Side-chain edits in a minibinder against RnfH

The starting design was a helical minibinder of 63 residues, modelled with its second and third helices against protein RnfH from Hahella chejuensis. All structures and binding outcomes described here were computed, and none came from an assay.

Target sequence: MDKLKIQVEVAYALPEQQKIIPLAVVEGTTAYEAVQMSGITHFFPQIELDSAKMGIFGKSIPEPKSHALREGDRVEIYRPLKIDPKQARLNRAKKG

Starting design: SEERRVVRLFMREAKKEFPDFSDRIIRKAARAGFQYYREYGVSLKRALSFAIFILREILRDLQ

The predicted pose of the binder on its target:
């Protein structure tokens, strides 16, 4: 019995290391499940999967464990903020 | 080379959304997008989207 598959991506970015993993998942797969299936935590063991904030193309999803993906979705795993002086971060990016 | 050509395309598009980022930061993201395009055979549109995601994460980290 062939299952219907959709194509999705899972992505995570640190300042010096970024990864994106394309994968096929069964329709109904949640964002959380796609992240597990992708193996991206192998490359970034610091990801705390049960508490990680996630989004789809920059739009946060409140419950990754229940959010079913659609064809072409990219699950983006967001880092927790450590420090939040917006000006200092913007200045670092501009200076390069 | 194909890499230089695609990276220039990605940088041009990325600068539209991130005009204040240095060329160094924009180019690094563009090269990551090119690597995704080459390694997985994804469309240029998807590869550019990954480059944009990297730059958005840098901006979010600054906020």
């Amino acid at each position: 019995m062939d299952k219907l598959k959709i194509q999705v991506e899972v992505a995570y970015a640190l300042p010096e290391q970024q990864k994106i993993i394309p994968l096929a998942v069964v329709e109904g797969t949640t964002a959380y499940e796609a992240v597990q299936m992708s193996g991206i935590t192998h490359f970034f063991p610091q990801i705390e999967l049960d508490s990680a904030k996630m989004g789809i193309f920059g739009k946060s999803i409140p419950e990754p464990k229940s959010h079913a993906l659609r064809e072409g979705d990219r699950v983006e795993i967001y880092r927790p903020l450590k420090i939040d002086p917006k000006q200092a971060r913007l200045n670092r990016a501009k200076k390069g | 080379s194909e890499e230089r050509r695609v990276v220039r395309l990605f940088m041009r598009e990325a600068k539209k959304e991130f005009p204040d980022f240095s060329d160094r930061i924009i180019r690094k993201a563009a090269r990551a997008g090119f690597q995704y395009y080459r390694e997985y055979g994804v469309s240029l549109k998807r590869a550019l989207s990954f480059a944009i995601f990297i730059l958005r994460e840098i901006l979010r980290d600054l906020q």

Helix 3 lay across the target's strands, with binder residues Phe50 and Phe53 in the middle of the interface. On either side, the binder's Arg46 and Asp61 formed salt bridges with target Glu9 and Arg79, respectively. From helix 2, Tyr36 and Tyr40 touched target Pro22, while Lys28 paired with target Glu16. Each mutant was made from the best binder so far, called the template, and compared with it. Edits were carried forward only when the mutant became the template.

1. The first mutant had glutamate in place of Asp61, the helix 3 partner of target Arg79. Predicted binding was essentially unchanged. Glu61 kept the salt bridge, which suggested that this site could accommodate an acidic side chain of either length.

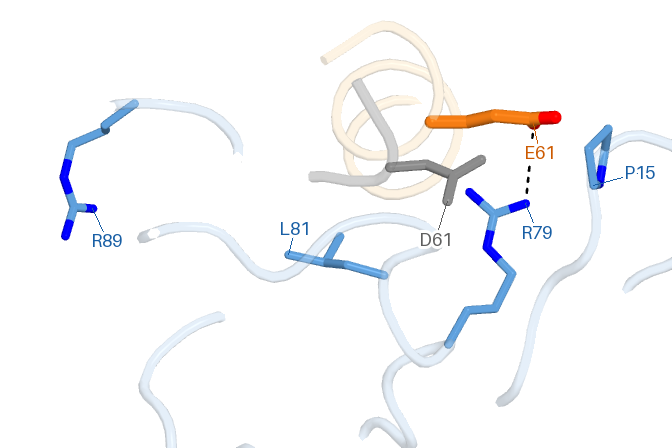
Glutamate (orange) in place of Asp61 (gray), with target Pro15, Arg79, Leu81 and Arg89 (blue). Throughout, dashed lines are the polar contacts of just the one model drawn; the text follows the consensus of the predictions, so the two can differ.

2. Methionine was put in place of Phe53, whose ring rested on target Ala11, Tyr12, Ala13 and Glu76. The mutant ranked lower. Met53 kept most of these neighbours but lost Ala13, and the binder shifted on the target. A flexible chain probably seated the helix less well than a broad, rigid ring, although both are hydrophobic.

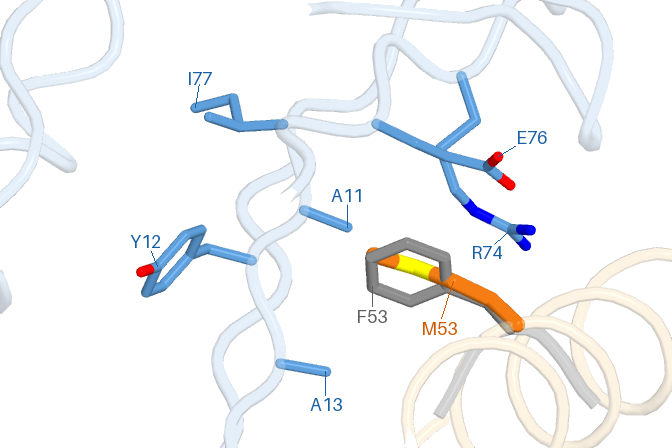
Methionine in place of Phe53, near target Ala11, Tyr12, Ala13 and Glu76.

3. This mutant combined valine in place of Phe50 with proline in place of Phe53. Between them, the two rings had covered target Ala11 to Ala13, Gln18 to Ile20, and Glu76. It came out far behind in the prediction and could not be placed reliably on the target. Lost aromatic surface and proline's tendency to break helices were both plausible causes.

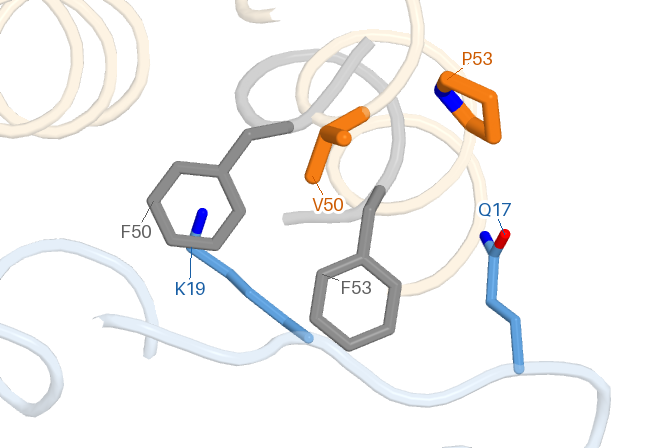
Valine in place of Phe50 and proline in place of Phe53, with the template overlaid on the mutant and target Gln17 and Lys19 shown.

4. On helix 2, methionine was tried in place of Tyr40, which leaned on target Pro22. The edit was predicted to improve binding, and the mutant became the template. Met40 lay against target Ile20, while the binder's Phe50 gained contact with target Arg74 and its Ile58 with target Pro15. A slimmer, pliable side chain may have suited the aliphatic Ile20 and let both helices settle.

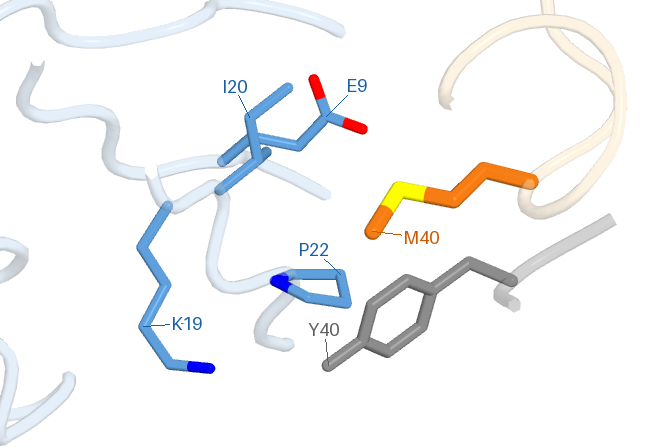
Methionine in place of Tyr40, near target Glu9, Lys19, Ile20 and Pro22.

5. The edits were glutamate in place of Asp20, a loop residue that grazed target Lys94, and glutamine in place of Glu57. On helix 3, Glu57 had touched target Tyr78 and held target Arg79 through hydrogen bonds and a salt bridge. The mutant was far inferior by the score. Gln57 kept the hydrogen bonds but not the bridge, and Glu20 paired with target Arg89 and Arg92. The lost charge at position 57 seemed the likelier cause, though the edits were not tested separately.

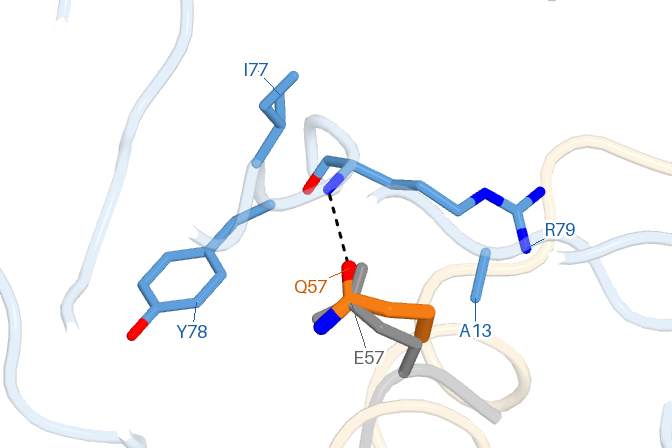
Glutamine in place of Glu57, near target Ala13, Tyr78 and Arg79.

6. Isoleucine in place of Phe50 was paired with asparagine in place of Glu57. The ring had lain on target Ile20 and Arg74, and the acid had engaged target Tyr78 and Arg79. Predicted binding was greatly reduced, and the binder's position became uncertain. Removing either the flat ring or the negative charge could have been responsible.

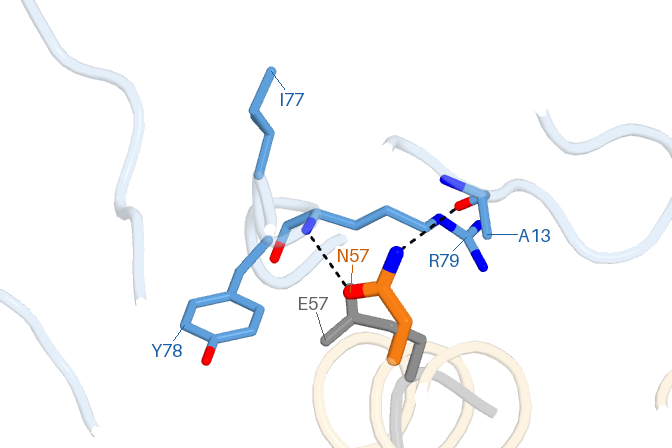
Asparagine in place of Glu57, with target Ala13, Ile77, Tyr78 and Arg79.

7. Near the end of helix 3, lysine went in place of Arg60 and tryptophan in place of Leu62. Arg60 had rested on target Tyr78 and Leu81, whereas Leu62 had no consistent partner. The mutant ranked higher and became the template. Lys60 still touched Leu81 and formed a hydrogen bond to the backbone of target Arg79, while Trp62 found no lasting contact. The new bond may have helped, but the contacts did not clearly explain the gain.

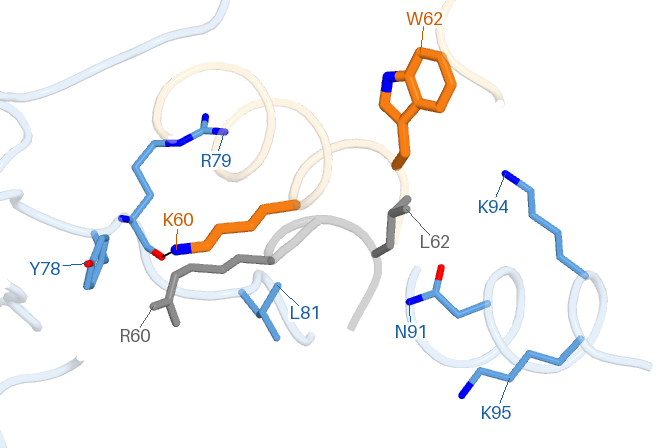
Lysine in place of Arg60 and tryptophan in place of Leu62, with target Tyr78, Arg79, Leu81 and Asn91.

8. Arginine was introduced in place of Phe50, which sat against target Ile20 and Arg74. This edit was predicted to impair binding severely, and no dependable arrangement of the complex emerged. It presumably removed hydrophobic cover from Ile20 while bringing a positive charge close to that of Arg74.

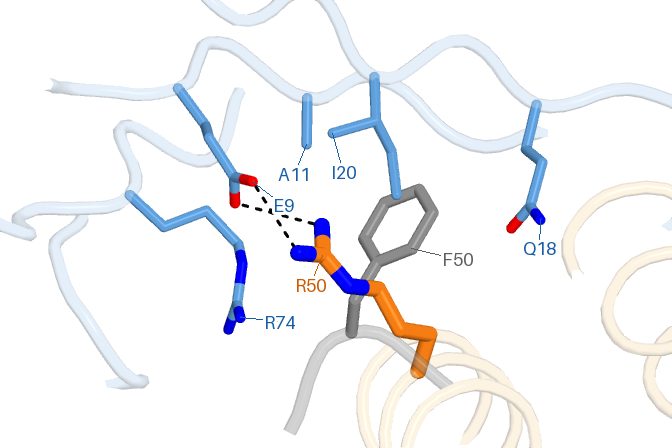
Arginine in place of Phe50, with target Ala11, Gln18, Ile20 and Arg74.

9. Helix 3 received aspartate in place of Ser49, which was hydrogen-bonded to target Arg74, and lysine in place of Ile54, which touched target Gln18. The mutant came out ahead in the prediction and was adopted as the template. Asp49 formed a salt bridge with Arg74, despite lying near the like charge of target Glu76. Lys54 reached across target Ala13 to form hydrogen bonds with Gln18 and the backbone of target Leu14 and Pro15. Either edit could have contributed, since aspartate complements arginine and lysine's amino group suits exposed backbone carbonyls.

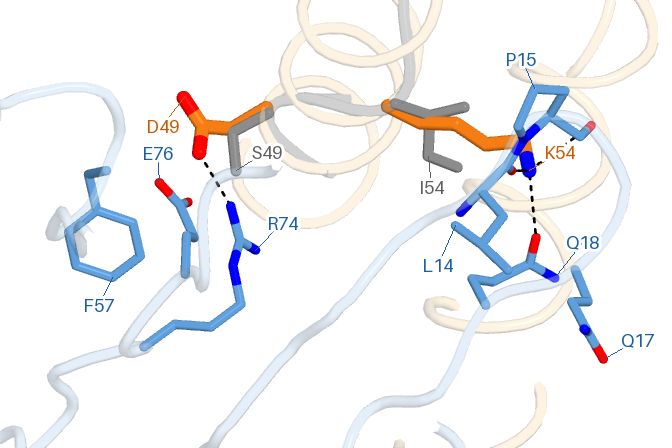
Aspartate in place of Ser49 and lysine in place of Ile54, with the earlier binder overlaid and target Leu14, Pro15, Gln18, Arg74 and Glu76 shown.

10. Threonine was tried in place of Tyr36, a helix 2 residue that covered target Ile20 and formed hydrogen bonds with target Glu9 and Arg74. The mutant was inferior by the score. Thr36 retained only Ile20, although the binder's Tyr37 picked up contacts with Glu9 and Ile20. Threonine was probably too short to span the hydrophobic and charged residues as tyrosine had.

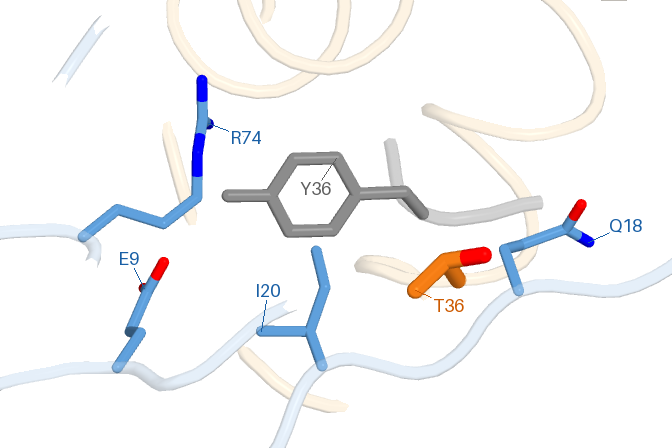
Threonine in place of Tyr36, near target Glu9, Ile20 and Arg74.

11. This mutant carried threonine in place of Arg24 and lysine in place of Phe53. Arg24, on helix 2, had no regular partner, while Phe53 lay on target Ala13, Glu76 and Tyr78. It ranked far lower, without a trustworthy model of the complex. Exchanging a central ring for a charged chain was the more probable cause, even with Glu76 available as a partner.

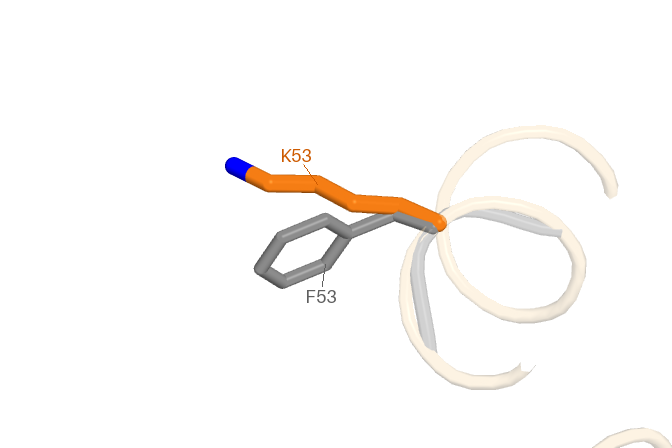
Lysine in place of Phe53, with the template overlaid on the mutant.

12. Asparagine in place of Glu57 was combined with arginine in place of Lys60. Both old residues had bonded to the backbone of target Arg79, and Glu57 had also paired with its charge. Predicted binding was sharply reduced. Asn57 formed hydrogen bonds to the target backbone at Ala13, Ile77 and Arg79, and Arg60 kept its predecessor's bond. However, the salt bridge to Arg79 disappeared, as did that between binder Asp49 and target Arg74. Added hydrogen bonds apparently could not replace these charge pairs.

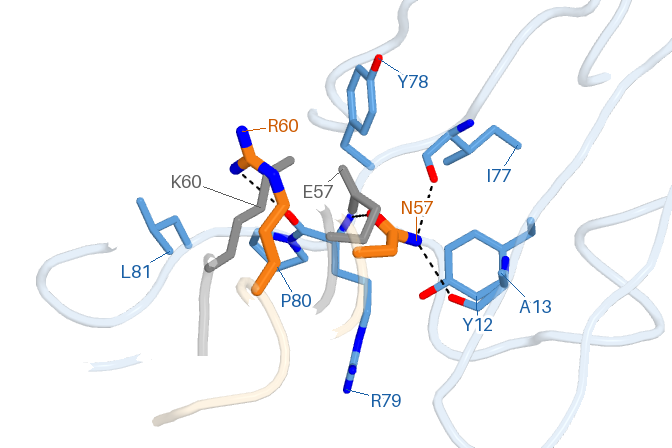
Asparagine in place of Glu57 and arginine in place of Lys60, near target Ala13, Ile77, Tyr78 and Arg79.

13. Phenylalanine went in place of Lys54, the hydrogen-bond partner of target Leu14, Pro15 and Gln18. The mutant came out far behind in the prediction. Phe54 touched target Ala13 and Gln18 without those bonds, and binder Lys28 lost its salt bridge with target Glu16. This single edit suggested that the site favored a slender hydrogen-bond donor over hydrophobic bulk.

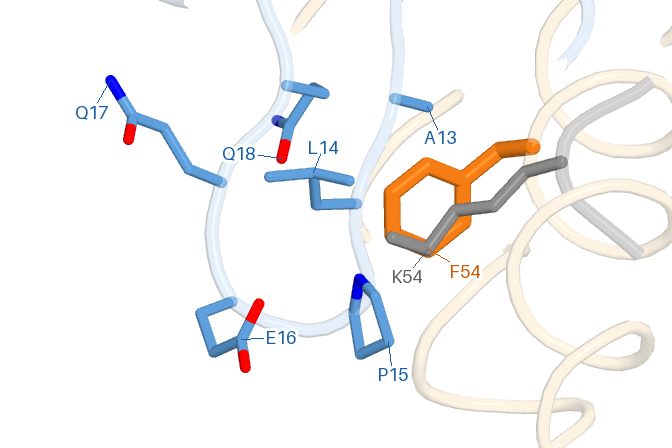
Phenylalanine in place of Lys54, beside target Ala13 through Gln18.

14. The edits were methionine in place of Phe53 and alanine in place of Lys54. These neighbours had shared target Ala13, with the ring extending to target Glu76 and Tyr78 and the lysine to the backbone around target Pro15. The mutant ranked far lower, and its placement was unreliable. Giving up ring packing and hydrogen bonds together probably left the middle of helix 3 poorly anchored.

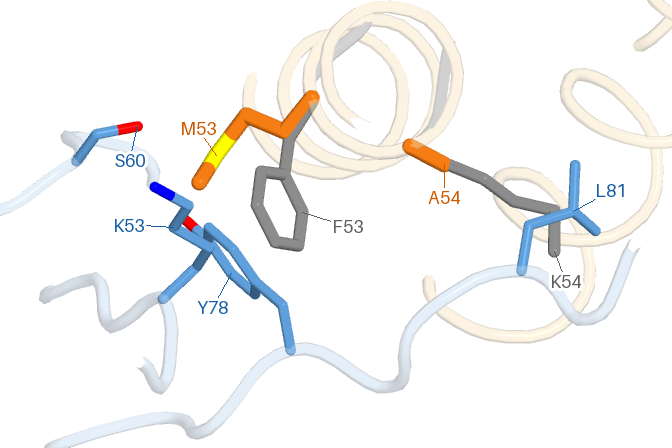
Methionine in place of Phe53 and alanine in place of Lys54, with the template overlaid and the target's Lys53, Ser60, Tyr78 and Leu81 shown.

15. Two starting residues returned, with isoleucine in place of Lys54 and leucine in place of Trp62. Lys54 had bonded to target Leu14, Pro15 and Gln18, and in this template Trp62 touched target Asn91. The pair was predicted to impair binding. Ile54 merely rested on Gln18, and Leu62 had no stable contact. The missing lysine hydrogen bonds offered the simplest explanation, though a share for position 62 could not be excluded.

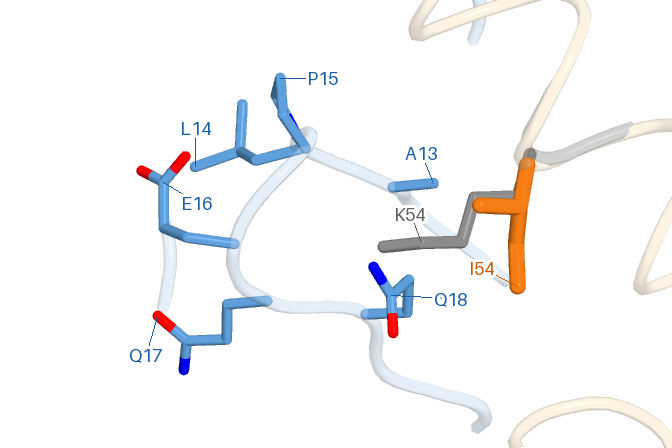
Isoleucine in place of Lys54, beside target Ala13 through Gln18.

16. Asparagine was put in place of Asp49, the salt-bridge partner of target Arg74, and tyrosine in place of Lys54, which reached the target backbone at Leu14 and Pro15. By the score, the mutant was far inferior. Its contacts could not be assigned with confidence. The likely costs were a neutralized acid and, once again, a bulky ring at position 54.

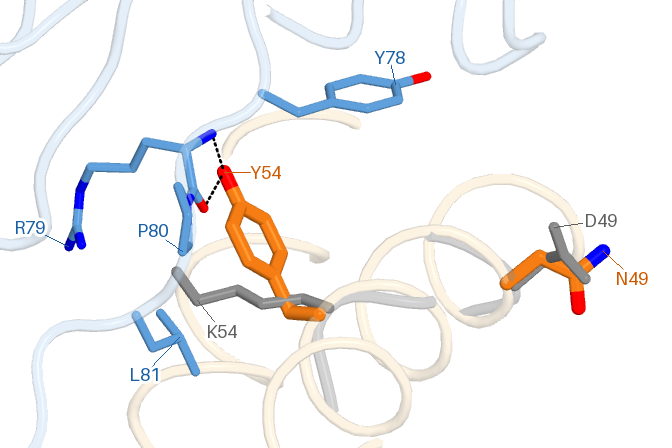
Asparagine in place of Asp49 and tyrosine in place of Lys54, with the template overlaid and target Tyr78 through Leu81 shown.

17. This mutant had glutamate in place of Asp20, which lacked a steady partner, and leucine in place of Trp62, which touched target Asn91. It ranked about level with the template. Glu20 formed salt bridges with target Arg89 and Arg92, and Leu62 touched Arg92, yet these contacts brought no net benefit. Unless the two edits cancelled, this pointed to the binder's Gln57 and Ile54 as the costly changes in mutants 5 and 15, respectively.

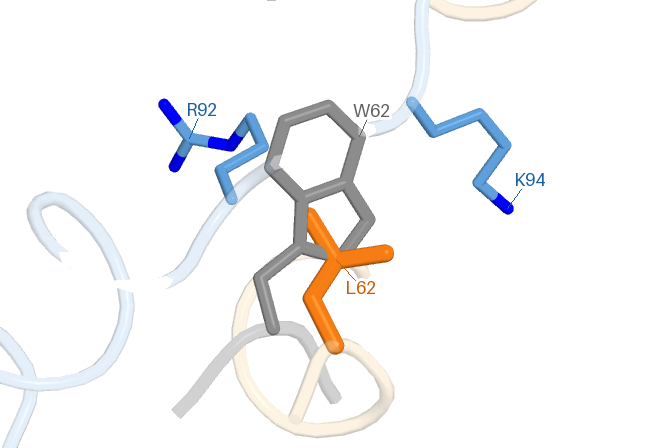
Leucine in place of Trp62, with the template overlaid and target Arg92 and Lys94 shown.

18. Valine in place of Lys60 was accompanied by glutamine in place of Trp62. The lysine had engaged target Arg79 and Leu81, and the tryptophan target Asn91. Predicted binding was about the same. Val60 only brushed target Arg79 through Lys82, while Gln62 lay against target Arg92 and bonded to it through its own backbone. The end of helix 3 appeared to tolerate different sets of contacts.

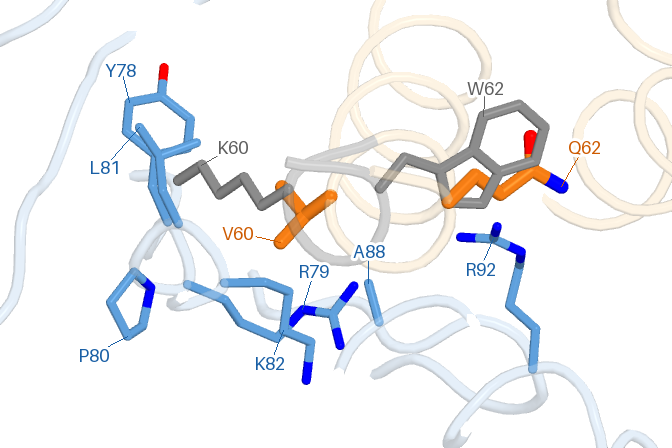
Valine in place of Lys60 and glutamine in place of Trp62, with target Arg79, Leu81, Lys82 and Arg92.

The best design overall was mutant 9, which ranked far higher than the starting design and had a confidently predicted interface. It carried Met40, Asp49, Lys54, Lys60 and Trp62.

Final design: SEERRVVRLFMREAKKEFPDFSDRIIRKAARAGFQYYREMGVSLKRALDFAIFKLREILKDWQ

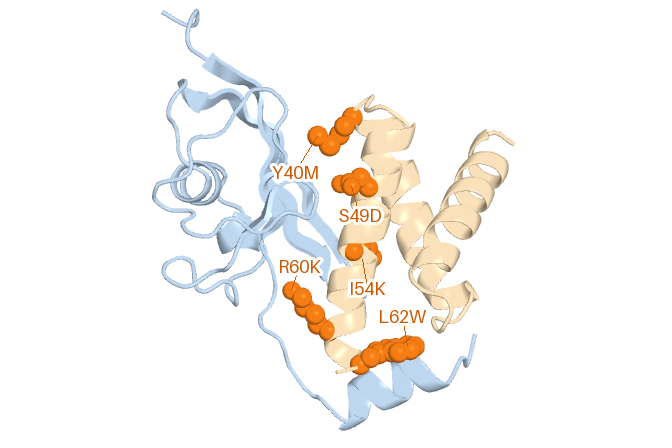
The final complex, with the target pale blue, the binder pale orange and the side chains that differ from the start as orange spheres.

The predictions favored a binder with an aromatic centre surrounded by well-placed polar groups. On helix 3, Phe50 covered target Ile20 and Arg74, and Phe53 covered target Ala13, Glu76 and Tyr78. Position 54 did best with lysine, long enough to donate hydrogen bonds to the target backbone at Leu14 and Pro15. Glutamate at 57 and aspartate at 49 complemented target Arg79 and Arg74, respectively, although neither was tested alone. On helix 2, the preferred residues were tyrosine at 36, bridging target Glu9 and Arg74, and methionine at 40, against target Ile20 and Pro22. Binder positions 60 to 62 were more forgiving. The predictions argued against smaller, flexible or charged replacements for the central rings, against nonpolar or aromatic residues at 54, and against neutral amides at 57. Extra contacts around target Arg92 did not make up for losses at these positions.